# Nanobody design review: a Sporosarcina thioesterase domain-containing protein

The target is a thioesterase domain-containing protein from a Sporosarcina species.

Target sequence: MGDVCVKTVVSDKVKNINNTLHGGAIVSLMDVAISSTLRSIHPEPVTTVSLTTNFINPAEFGKTVYASASIVDSKSRIRYVNSRVLDEDGKVIADGMGVFSLLKTNNKT

Starting nanobody, numbered sequentially along the chain: QVQLVESGGGLVQAGGSLRLSCAASGFTISWGGIAWYRQAPGKEREWVAAILFFGSITKYADSVKGRFTISRDNAKNTVYLQMNSLKPEDTAVYYCYVGDRRDYWGQGTQVTVSA

A model of the two together, with the target as the first chain:
């Protein structure tokens, strides 16, 4: 549980105008952490159905932030996944809950 | 309600060792981050070490690297700080900390290192 961990450094490329990590970058980091976790277990491609994010504390410029994910439940091709972002000091930056779907190559739309 | 209780402080001679404990309730440490801070008299509180997620990431202040080790016991919901090769400069009240929607601090445990 929590074996996949992705990170990024808060830099000029990903910060908002207030010199903290952009909310979109936080969401993108969580999406990658969830997708990577699911791909480590499942051969199917995955897609995001939804990802709800709570921004708890700002991620300060120059610090590394880490995202990890944990699968909460599974039904059919659906995976319910939590994700959390921490800074290197152990502070919680964001929490997320995602619904992801395993895709079949022959699934008719 | 989150509560953090530190223990294991005391008086020790320079070069000695202590192991601090931070027992958490109302918060599951296996998915979170817990940090140790310390505050010497008349000084600002300073970060010492942190352990993230399931123990996969540990971080240390430069002043304690190689001497202090942070670890956790998820079954006991407890984080430890093993302090070796203690110096008088390590004298402080040590606090464990959780930074969630609110800042949660323990009441602290005194560590005194005599020359």
């Amino acid at each position: 549980m929590g074996d996949v961990c992705v990170k990024t450094v808060v830099s000029d490329k990903v910060k908002n105008i207030n010199n903290t990590l952009h909310g979109g970058a936080i969401v993108s980091l969580m999406d990658v952490a969830i997708s990577s976790t699911l791909r480590s277990i499942h051969p199917e491609p995955v897609t995001t159905v939804s990802l709800t994010t709570n921004f708890i504390n700002p991620a300060e410029f120059g610090k590394t932030v880490y995202a990890s994910a944990s699968i909460v439940d599974s039904k059919s091709r659906i995976r319910y996944v939590n994700s959390r972002v921490l800074d290197e000091d152990g502070k919680v930056i964001a929490d997320g809950m995602g619904v992801f779907s395993l895709l079949k190559t022959n699934n008719k739309t | 309600q989150v509560q953090l209780v530190e223990s294991g402080g005391g008086l020790v001679q320079a070069g000695g060792s202590l192991r601090l404990s931070c027992a958490a309730s109302g918060f599951t440490i296996s998915w979170g981050g817990i940090a140790w801070y310390r505050q010497a008299p008349g000084k600002e509180r300073e970060w010492v070490a942190a352990i993230l997620f399931f123990g996969s990431i540990t971080k240390y202040a430069d002043s304690v690297k190689g001497r202090f080790t942070i670890s956790r016991d998820n079954a006991k919901n407890t984080v430890y700080l093993q302090m070796n090769s203690l110096k008088p400069e390590d004298t402080a009240v040590y606090y464990c900390y959780v930074g969630d929607r609110r800042d949660y601090w323990g009441q602290g445990t005194q560590v005194t290192v005599s020359a």

Every structure and effect described here comes from computational prediction, and none has been measured.

## 1. Phe54Trp

The binder's Phe54, in CDR2, only grazes target Gly2. With Phe54Trp, the candidate is predicted to bind more strongly than the starting sequence. Tryptophan packs against target Asp3 and Ser68, probably because its larger ring reaches surface that phenylalanine cannot. This candidate becomes the parent sequence.

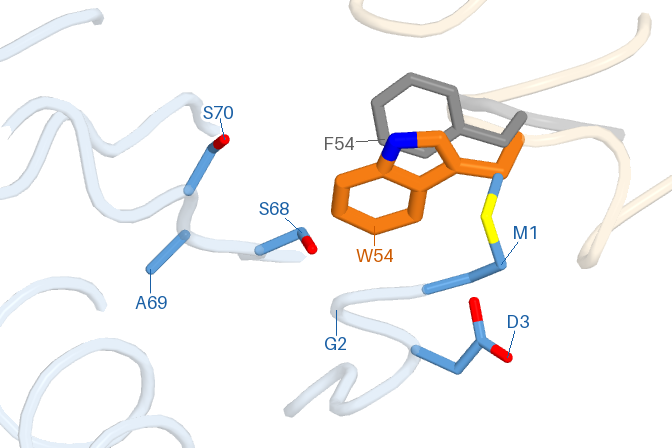
Phe54Trp near target Gly2, Asp3 and Ser68, with the old side chain gray, the new one orange and target residues blue. Only one of the repeated predictions is pictured each time, with dashes for its possible hydrogen bonds; a bond that most other predictions lack is treated as absent in the text.

## 2. Gly33Thr

Gly33 in CDR1 lightly touches target Leu86 and Gly90. On mutation to threonine, predicted binding suffers badly, and the parent sequence stays. No reliable binding pose emerges, suggesting that a branched side chain crowds this spot or that the loop needs glycine's flexibility.

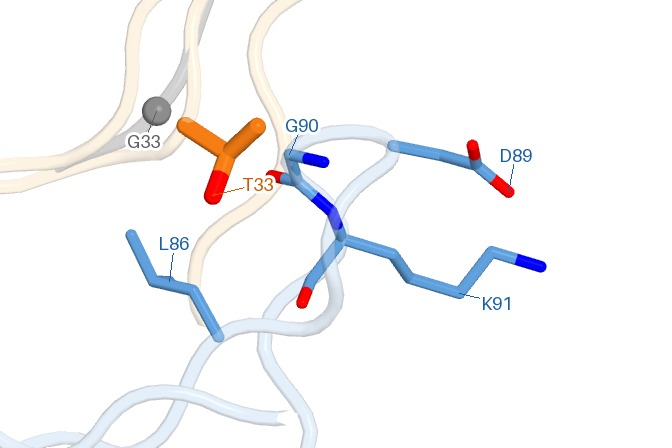
Gly33Thr overlaid on the parent's pose, near target Leu86 and Gly90.

## 3. Ile57Gln

Ile57 in CDR2 rests on target Cys5 and Tyr66. From what the model says, Ile57Gln likely diminishes binding, so it is dropped. The candidate cannot be placed with confidence. A flexible polar amide may cover these largely nonpolar residues less well than isoleucine.

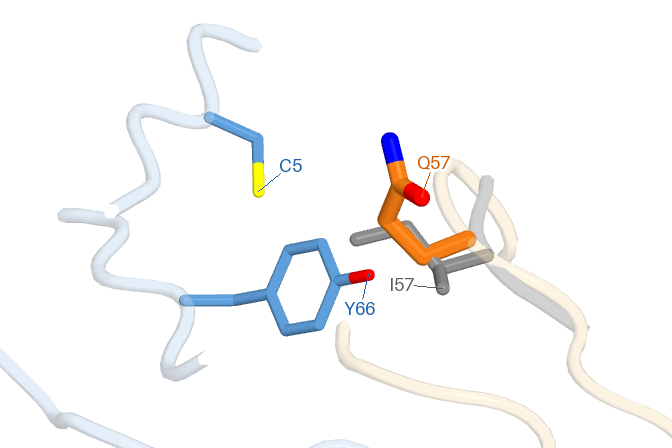
Ile57Gln beside target Cys5 and Tyr66.

## 4. Trp31Leu and Asp100Leu

Trp31 in CDR1 lies across the target strands at Ser68 to Ser70 and Asn82 to Arg84. Asp100 in CDR3 forms a salt bridge with target Arg84 but sits near the like-charged Asp95. The Trp31Leu, Asp100Leu mutant should bind far less avidly than the parent sequence and is discarded. Its pose is uncertain. Losing tryptophan's broad face is a plausible cause, though the two mutations cannot be separated.

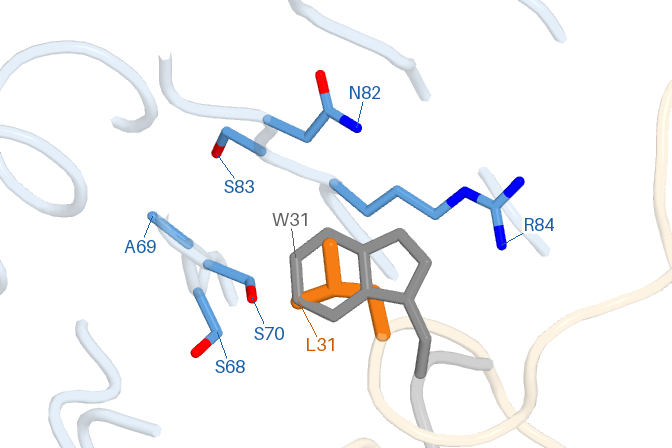
Trp31Leu against target Ser68 to Ser70 and Asn82 to Arg84.

## 5. Gly33Asp and Phe53Tyr

Gly33 skims target Leu86 and Gly90, while Phe53 in CDR2 nestles among target Cys5, Tyr66, Ala67, Ser68, Arg84 and Leu86. Carrying Gly33Asp and Phe53Tyr, the candidate is probably a much weaker binder, and neither is kept. No dependable complex is predicted. Either the new charge or the added hydroxyl could be costly to bury.

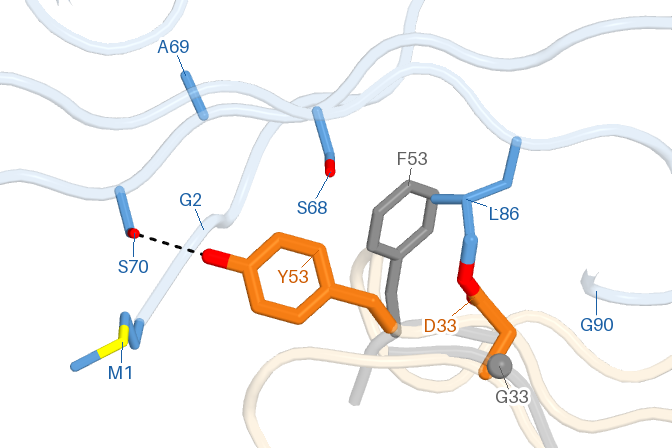
Phe53Tyr and Gly33Asp with target Ser68, Leu86 and Gly90.

## 6. Leu52Pro and Phe53Tyr

Leu52 in CDR2 contacts target Tyr66 and Leu86, which also flank the binder's Phe53. Evaluated together, Leu52Pro and Phe53Tyr are predicted to bind far more weakly than the parent sequence, which stands. The model finds no convincing pose. Proline may distort CDR2, but tyrosine is common to this candidate and the previous one, so it is also suspect.

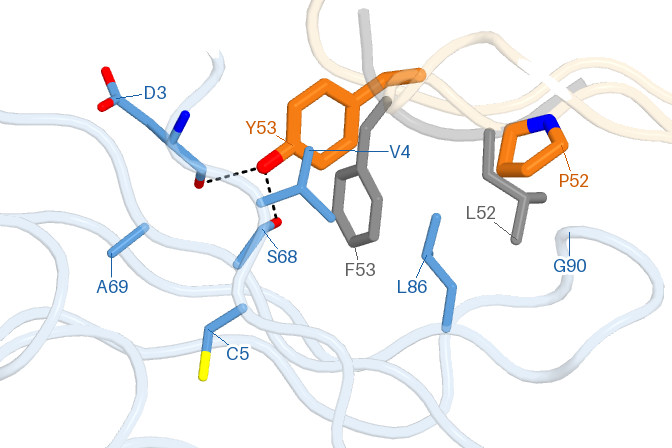
Phe53Tyr and Leu52Pro near target Cys5, Ser68 and Leu86.

## 7. Tyr97Lys

Tyr97, at the base of CDR3, makes slight contact with target Lys91. With Tyr97Lys, modelled binding suffers, and tyrosine is retained. The placement is unreliable. Repulsion between the lysines or lost support for CDR3 could be responsible, but so faint an original contact settles little.

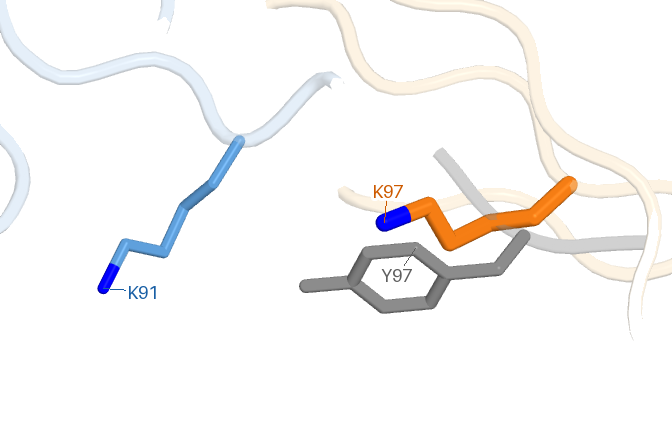
Tyr97Lys beside target Lys91.

## 8. Phe53Asn

This candidate changes only Phe53, whose ring spans the target patch from Cys5 and Tyr66 to Arg84 and Leu86. The model indicates that Phe53Asn likely diminishes binding sharply, so it is rejected. No firm pose remains, presumably because a small polar amide cannot replace the ring's nonpolar packing.

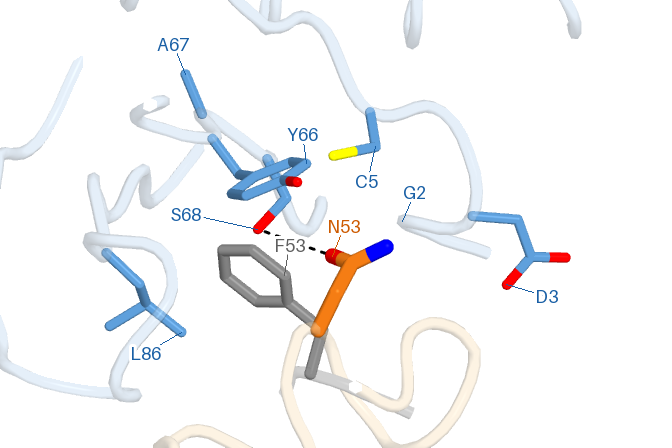
Phe53Asn among target Cys5, Tyr66, Ala67, Ser68 and Leu86.

## 9. Ala50Asp and Tyr97Asp

Ala50 in CDR2 sits against target Asp89, and Tyr97 brushes target Lys91. The Ala50Asp, Tyr97Asp mutant should bind much less avidly than the parent sequence and goes no further. It lacks a credible pose. Asp50 would bring negative charge to an acidic target loop containing Glu88 and Asp89, although the binder's Asp97 may contribute too.

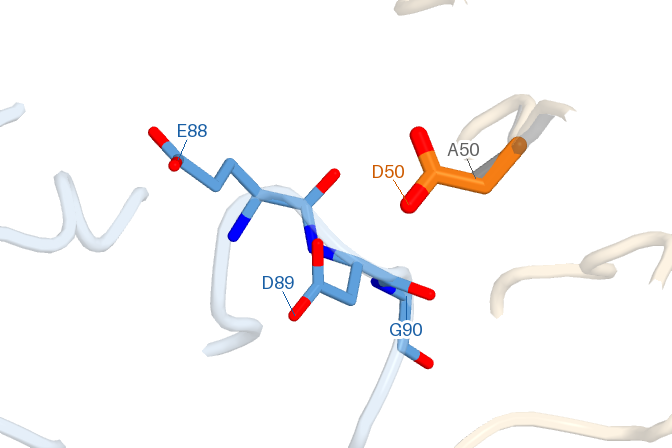
Ala50Asp overlaid on the parent's pose, near target Glu88, Asp89 and Gly90.

## 10. Gly99Asn

Gly99 in CDR3 makes a backbone-to-backbone hydrogen bond with target Val92. Carrying Gly99Asn, the candidate probably binds about as well as the parent sequence, which remains in place. Asparagine packs against Val92 without that hydrogen bond, and the binder's Asp100 is no longer close to target Asp95. The gains and losses may cancel.

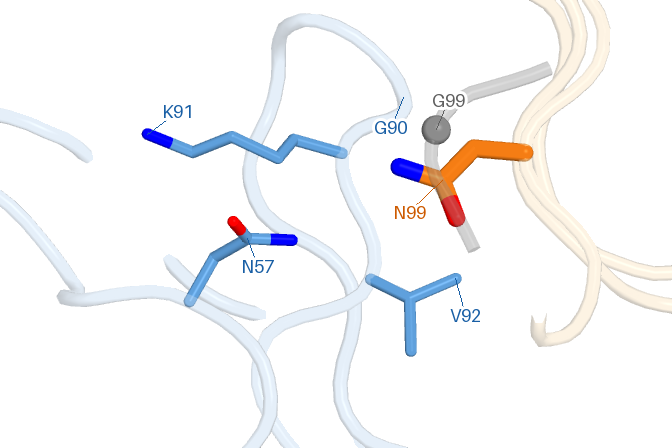
Gly99Asn near target Gly90, Lys91 and Val92.

## 11. Leu52Glu

Leu52 offers a nonpolar surface to target Tyr66 and Leu86. Evaluated alone, Leu52Glu is predicted to bind far more weakly than the parent sequence and is set aside. The complex is poorly defined, consistent with the cost of burying a carboxylate against hydrophobic side chains.

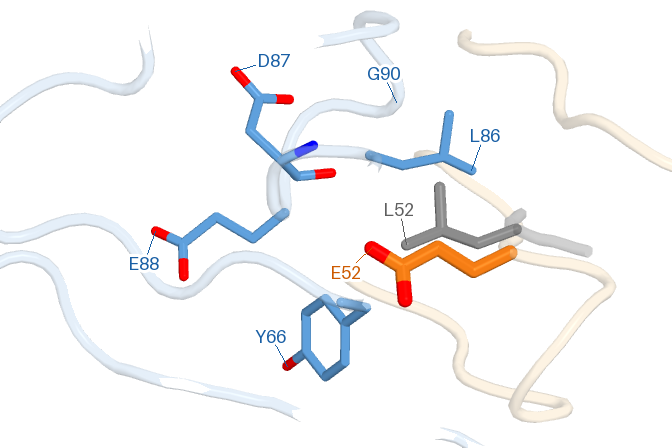
Leu52Glu overlaid on the parent's pose, near target Tyr66, Leu86 and Glu88.

## 12. Phe53Ala

Phe53 reaches target Cys5, the strand from Tyr66 to Ser68, and Arg84 and Leu86. When it becomes alanine, computed binding suffers severely, so phenylalanine stays. No trustworthy pose results. Alanine adds no polar group, which suggests that the site needs bulk as well as nonpolar character.

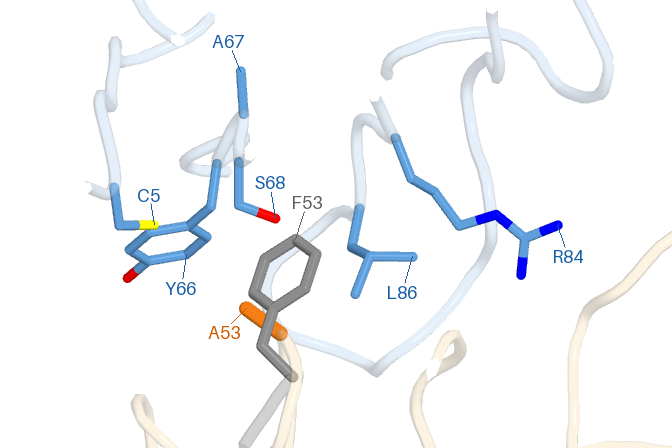
Phe53Ala facing target Cys5, Tyr66, Ser68, Arg84 and Leu86.

## 13. Gly99Ser

Gly99 holds target Val92 through a main-chain hydrogen bond. According to the model, Gly99Ser likely enhances binding greatly, and this candidate becomes the parent sequence. Serine hydrogen-bonds to the Val92 backbone and packs against target Lys91. The binder's Asp100 loses its proximity to target Asp95, though its Arg101 now approaches the like-charged target Arg84. Asparagine also relieved the acid pairing without a net gain, so serine's compact fit and hydrogen bond are the likelier explanation.

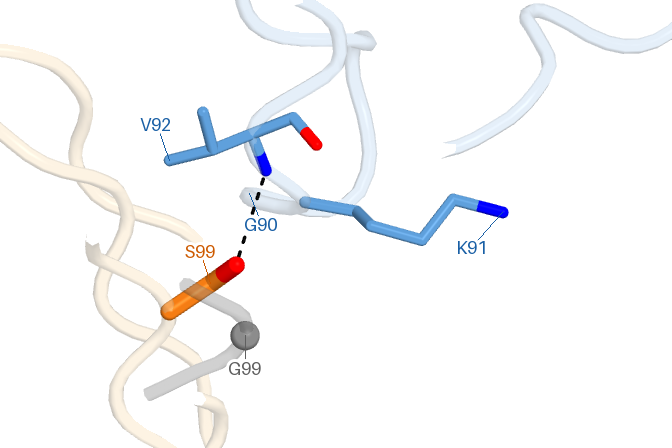
Gly99Ser near target Gly90, Lys91 and Val92.

## 14. Gly32Phe and Arg101Asn

Gly32 in CDR1 grazes target Arg84, Leu86 and Val92. Arg101 in CDR3 lies near target Arg84 and forms a salt bridge with target Asp95. The Gly32Phe, Arg101Asn mutant should bind less avidly than the parent sequence and is not adopted.

Phe32 packs against Arg84, while Asn101 only skims target Ile56 and Asp95. The salt bridges from binder positions 100 and 101 both disappear. Those losses may outweigh new packing by the binder's Trp54, Lys59 and Ser99, but neither mutation is isolated.

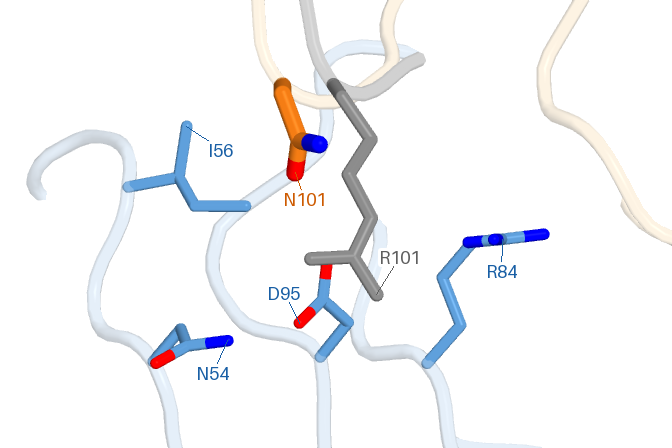
Arg101Asn near target Ile56, Arg84 and Asp95.

## 15. Ile57His

Ile57 covers target Cys5 and Tyr66. Carrying Ile57His, the candidate is probably a weaker binder than the parent sequence, so isoleucine is kept. Histidine touches the same residues, and the contacts alone do not explain the decline. Together with glutamine, it hints at a preference for a nonpolar side chain.

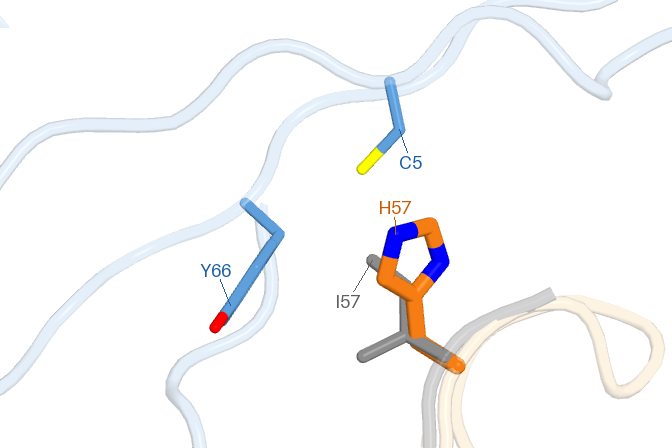
Ile57His beside target Cys5 and Tyr66.

## 16. Ile34Asn and Phe53Leu

Ile34 in CDR1 has marginal contact with target Gly90, and Phe53 fills the patch around target Tyr66 and Leu86. Evaluated as a pair, Ile34Asn and Phe53Leu are predicted to bind more weakly, leaving the parent sequence unchanged.

Asn34 still grazes Gly90. Leu53 keeps target Ser68 and Leu86 but loses Cys5, Tyr66, Ala67 and Arg84, while the binder's Trp54 and Ser99 gain some packing. Leucine seems a partial substitute for the ring, although Asn34 may share the cost.

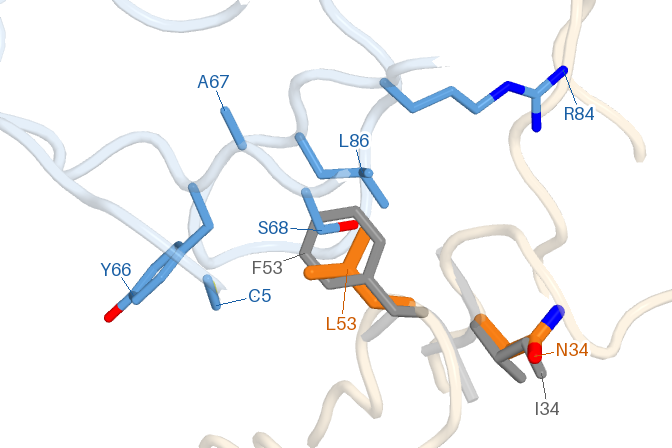
Phe53Leu and Ile34Asn with target Cys5, Tyr66, Ser68, Arg84 and Leu86.

## 17. Gly33Tyr and Ser99Gln

Gly33 lightly contacts target Leu86, Gly90 and Val92, while Ser99 packs against target Lys91 and hydrogen-bonds to the Val92 backbone. With Gly33Tyr and Ser99Gln, predicted binding suffers heavily, and both are dropped. No clear pose is found. Both mutations add bulk beside the same target loop, and either could crowd it.

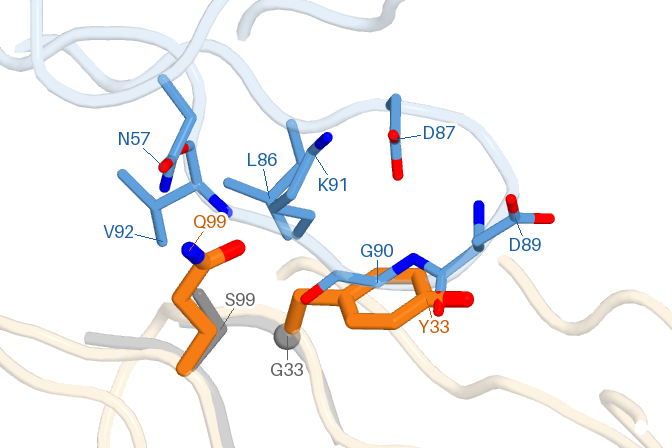
Ser99Gln and Gly33Tyr overlaid on the parent's pose, near target Leu86, Gly90, Lys91 and Val92.

## 18. Phe53Asn

Phe53Asn returns, now in a parent sequence with Ser99, where Phe53 still occupies the patch around target Tyr66 and Leu86. From what the model says, the mutation likely diminishes binding substantially, and it is left out. The pose is again uncertain, so the gain in CDR3 apparently cannot compensate for the missing ring.

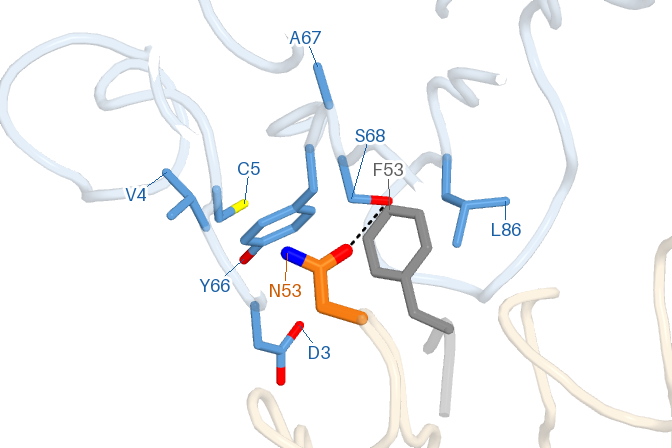
Phe53Asn near target Cys5, Tyr66, Ser68 and Leu86.

## 19. Gly32Glu and Asp100Met

Gly32 brushes target Arg84, Leu86 and Val92, and Asp100 forms a salt bridge with Arg84. The Gly32Glu, Asp100Met mutant should bind more avidly than the parent sequence, and both mutations are kept.

Glu32 only grazes Arg84 and Leu86, and Met100 only grazes target Ile56 and Val92. The Asp100 salt bridge is gone, but the binder's Trp31 gains a backbone hydrogen bond to Arg84, and its Arg101 no longer crowds that residue. Binder Trp54 and Lys59 gain packing with target Ser70 and Glu88, respectively. The benefit may come from this wider adjustment and cannot be assigned to either mutation.

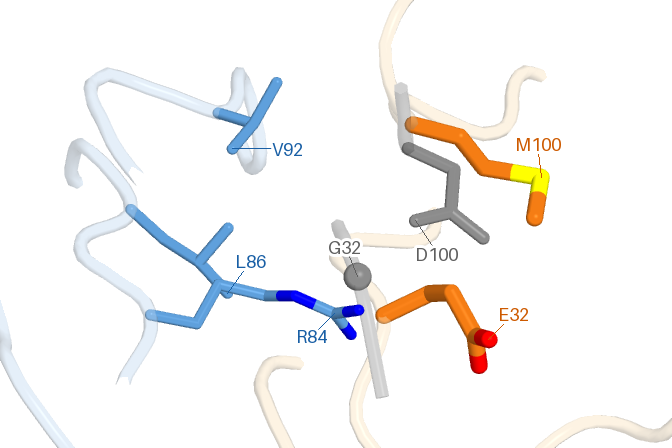
Gly32Glu and Asp100Met near target Arg84, Leu86 and Val92.

## The resulting design

The best candidate overall carries Gly32Glu, Phe54Trp, Gly99Ser and Asp100Met. It is predicted to bind far more strongly than the starting nanobody, with moderate confidence in the modelled interface.

Final sequence: QVQLVESGGGLVQAGGSLRLSCAASGFTISWEGIAWYRQAPGKEREWVAAILFWGSITKYADSVKGRFTISRDNAKNTVYLQMNSLKPEDTAVYYCYVSMRRDYWGQGTQVTVSA

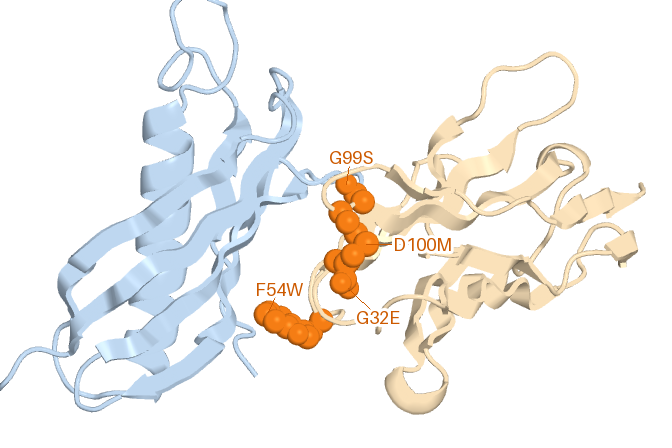
The whole final complex, with the target pale blue, the binder pale orange and side chains that differ from the start as orange spheres.

## What this target wants from a binder

The predictions favor a hydrophobic CDR2 over target Cys5, Tyr66 and Leu86, with phenylalanine at binder position 53, leucine at 52 and isoleucine at 57. Tryptophan is preferred over phenylalanine at 54, where it ends up against target Gly2 and Ser70. Trp31 covers the strands around target Ser70 and Arg84, though it is never changed alone.

Along the target loop from Glu88 to Val92, the predictions favor small binder residues: glycine at 33, serine at 99 to hydrogen-bond with the Val92 backbone and, less certainly, alanine at 50. Binder Trp47 and Lys59 also contact this loop, and Arg101 pairs with target Asp95, but none is tested individually. Glu32 and Met100 are supported only as a pair, and they suggest that the Asp100 salt bridge is dispensable.

The predictions argue against shrinking Phe53, putting polar or charged groups at 52, 53 or 57, adding a side chain at 33, or placing lysine at 97. An acid facing target Asp89 also looks unfavorable, although that evidence comes from a double mutant.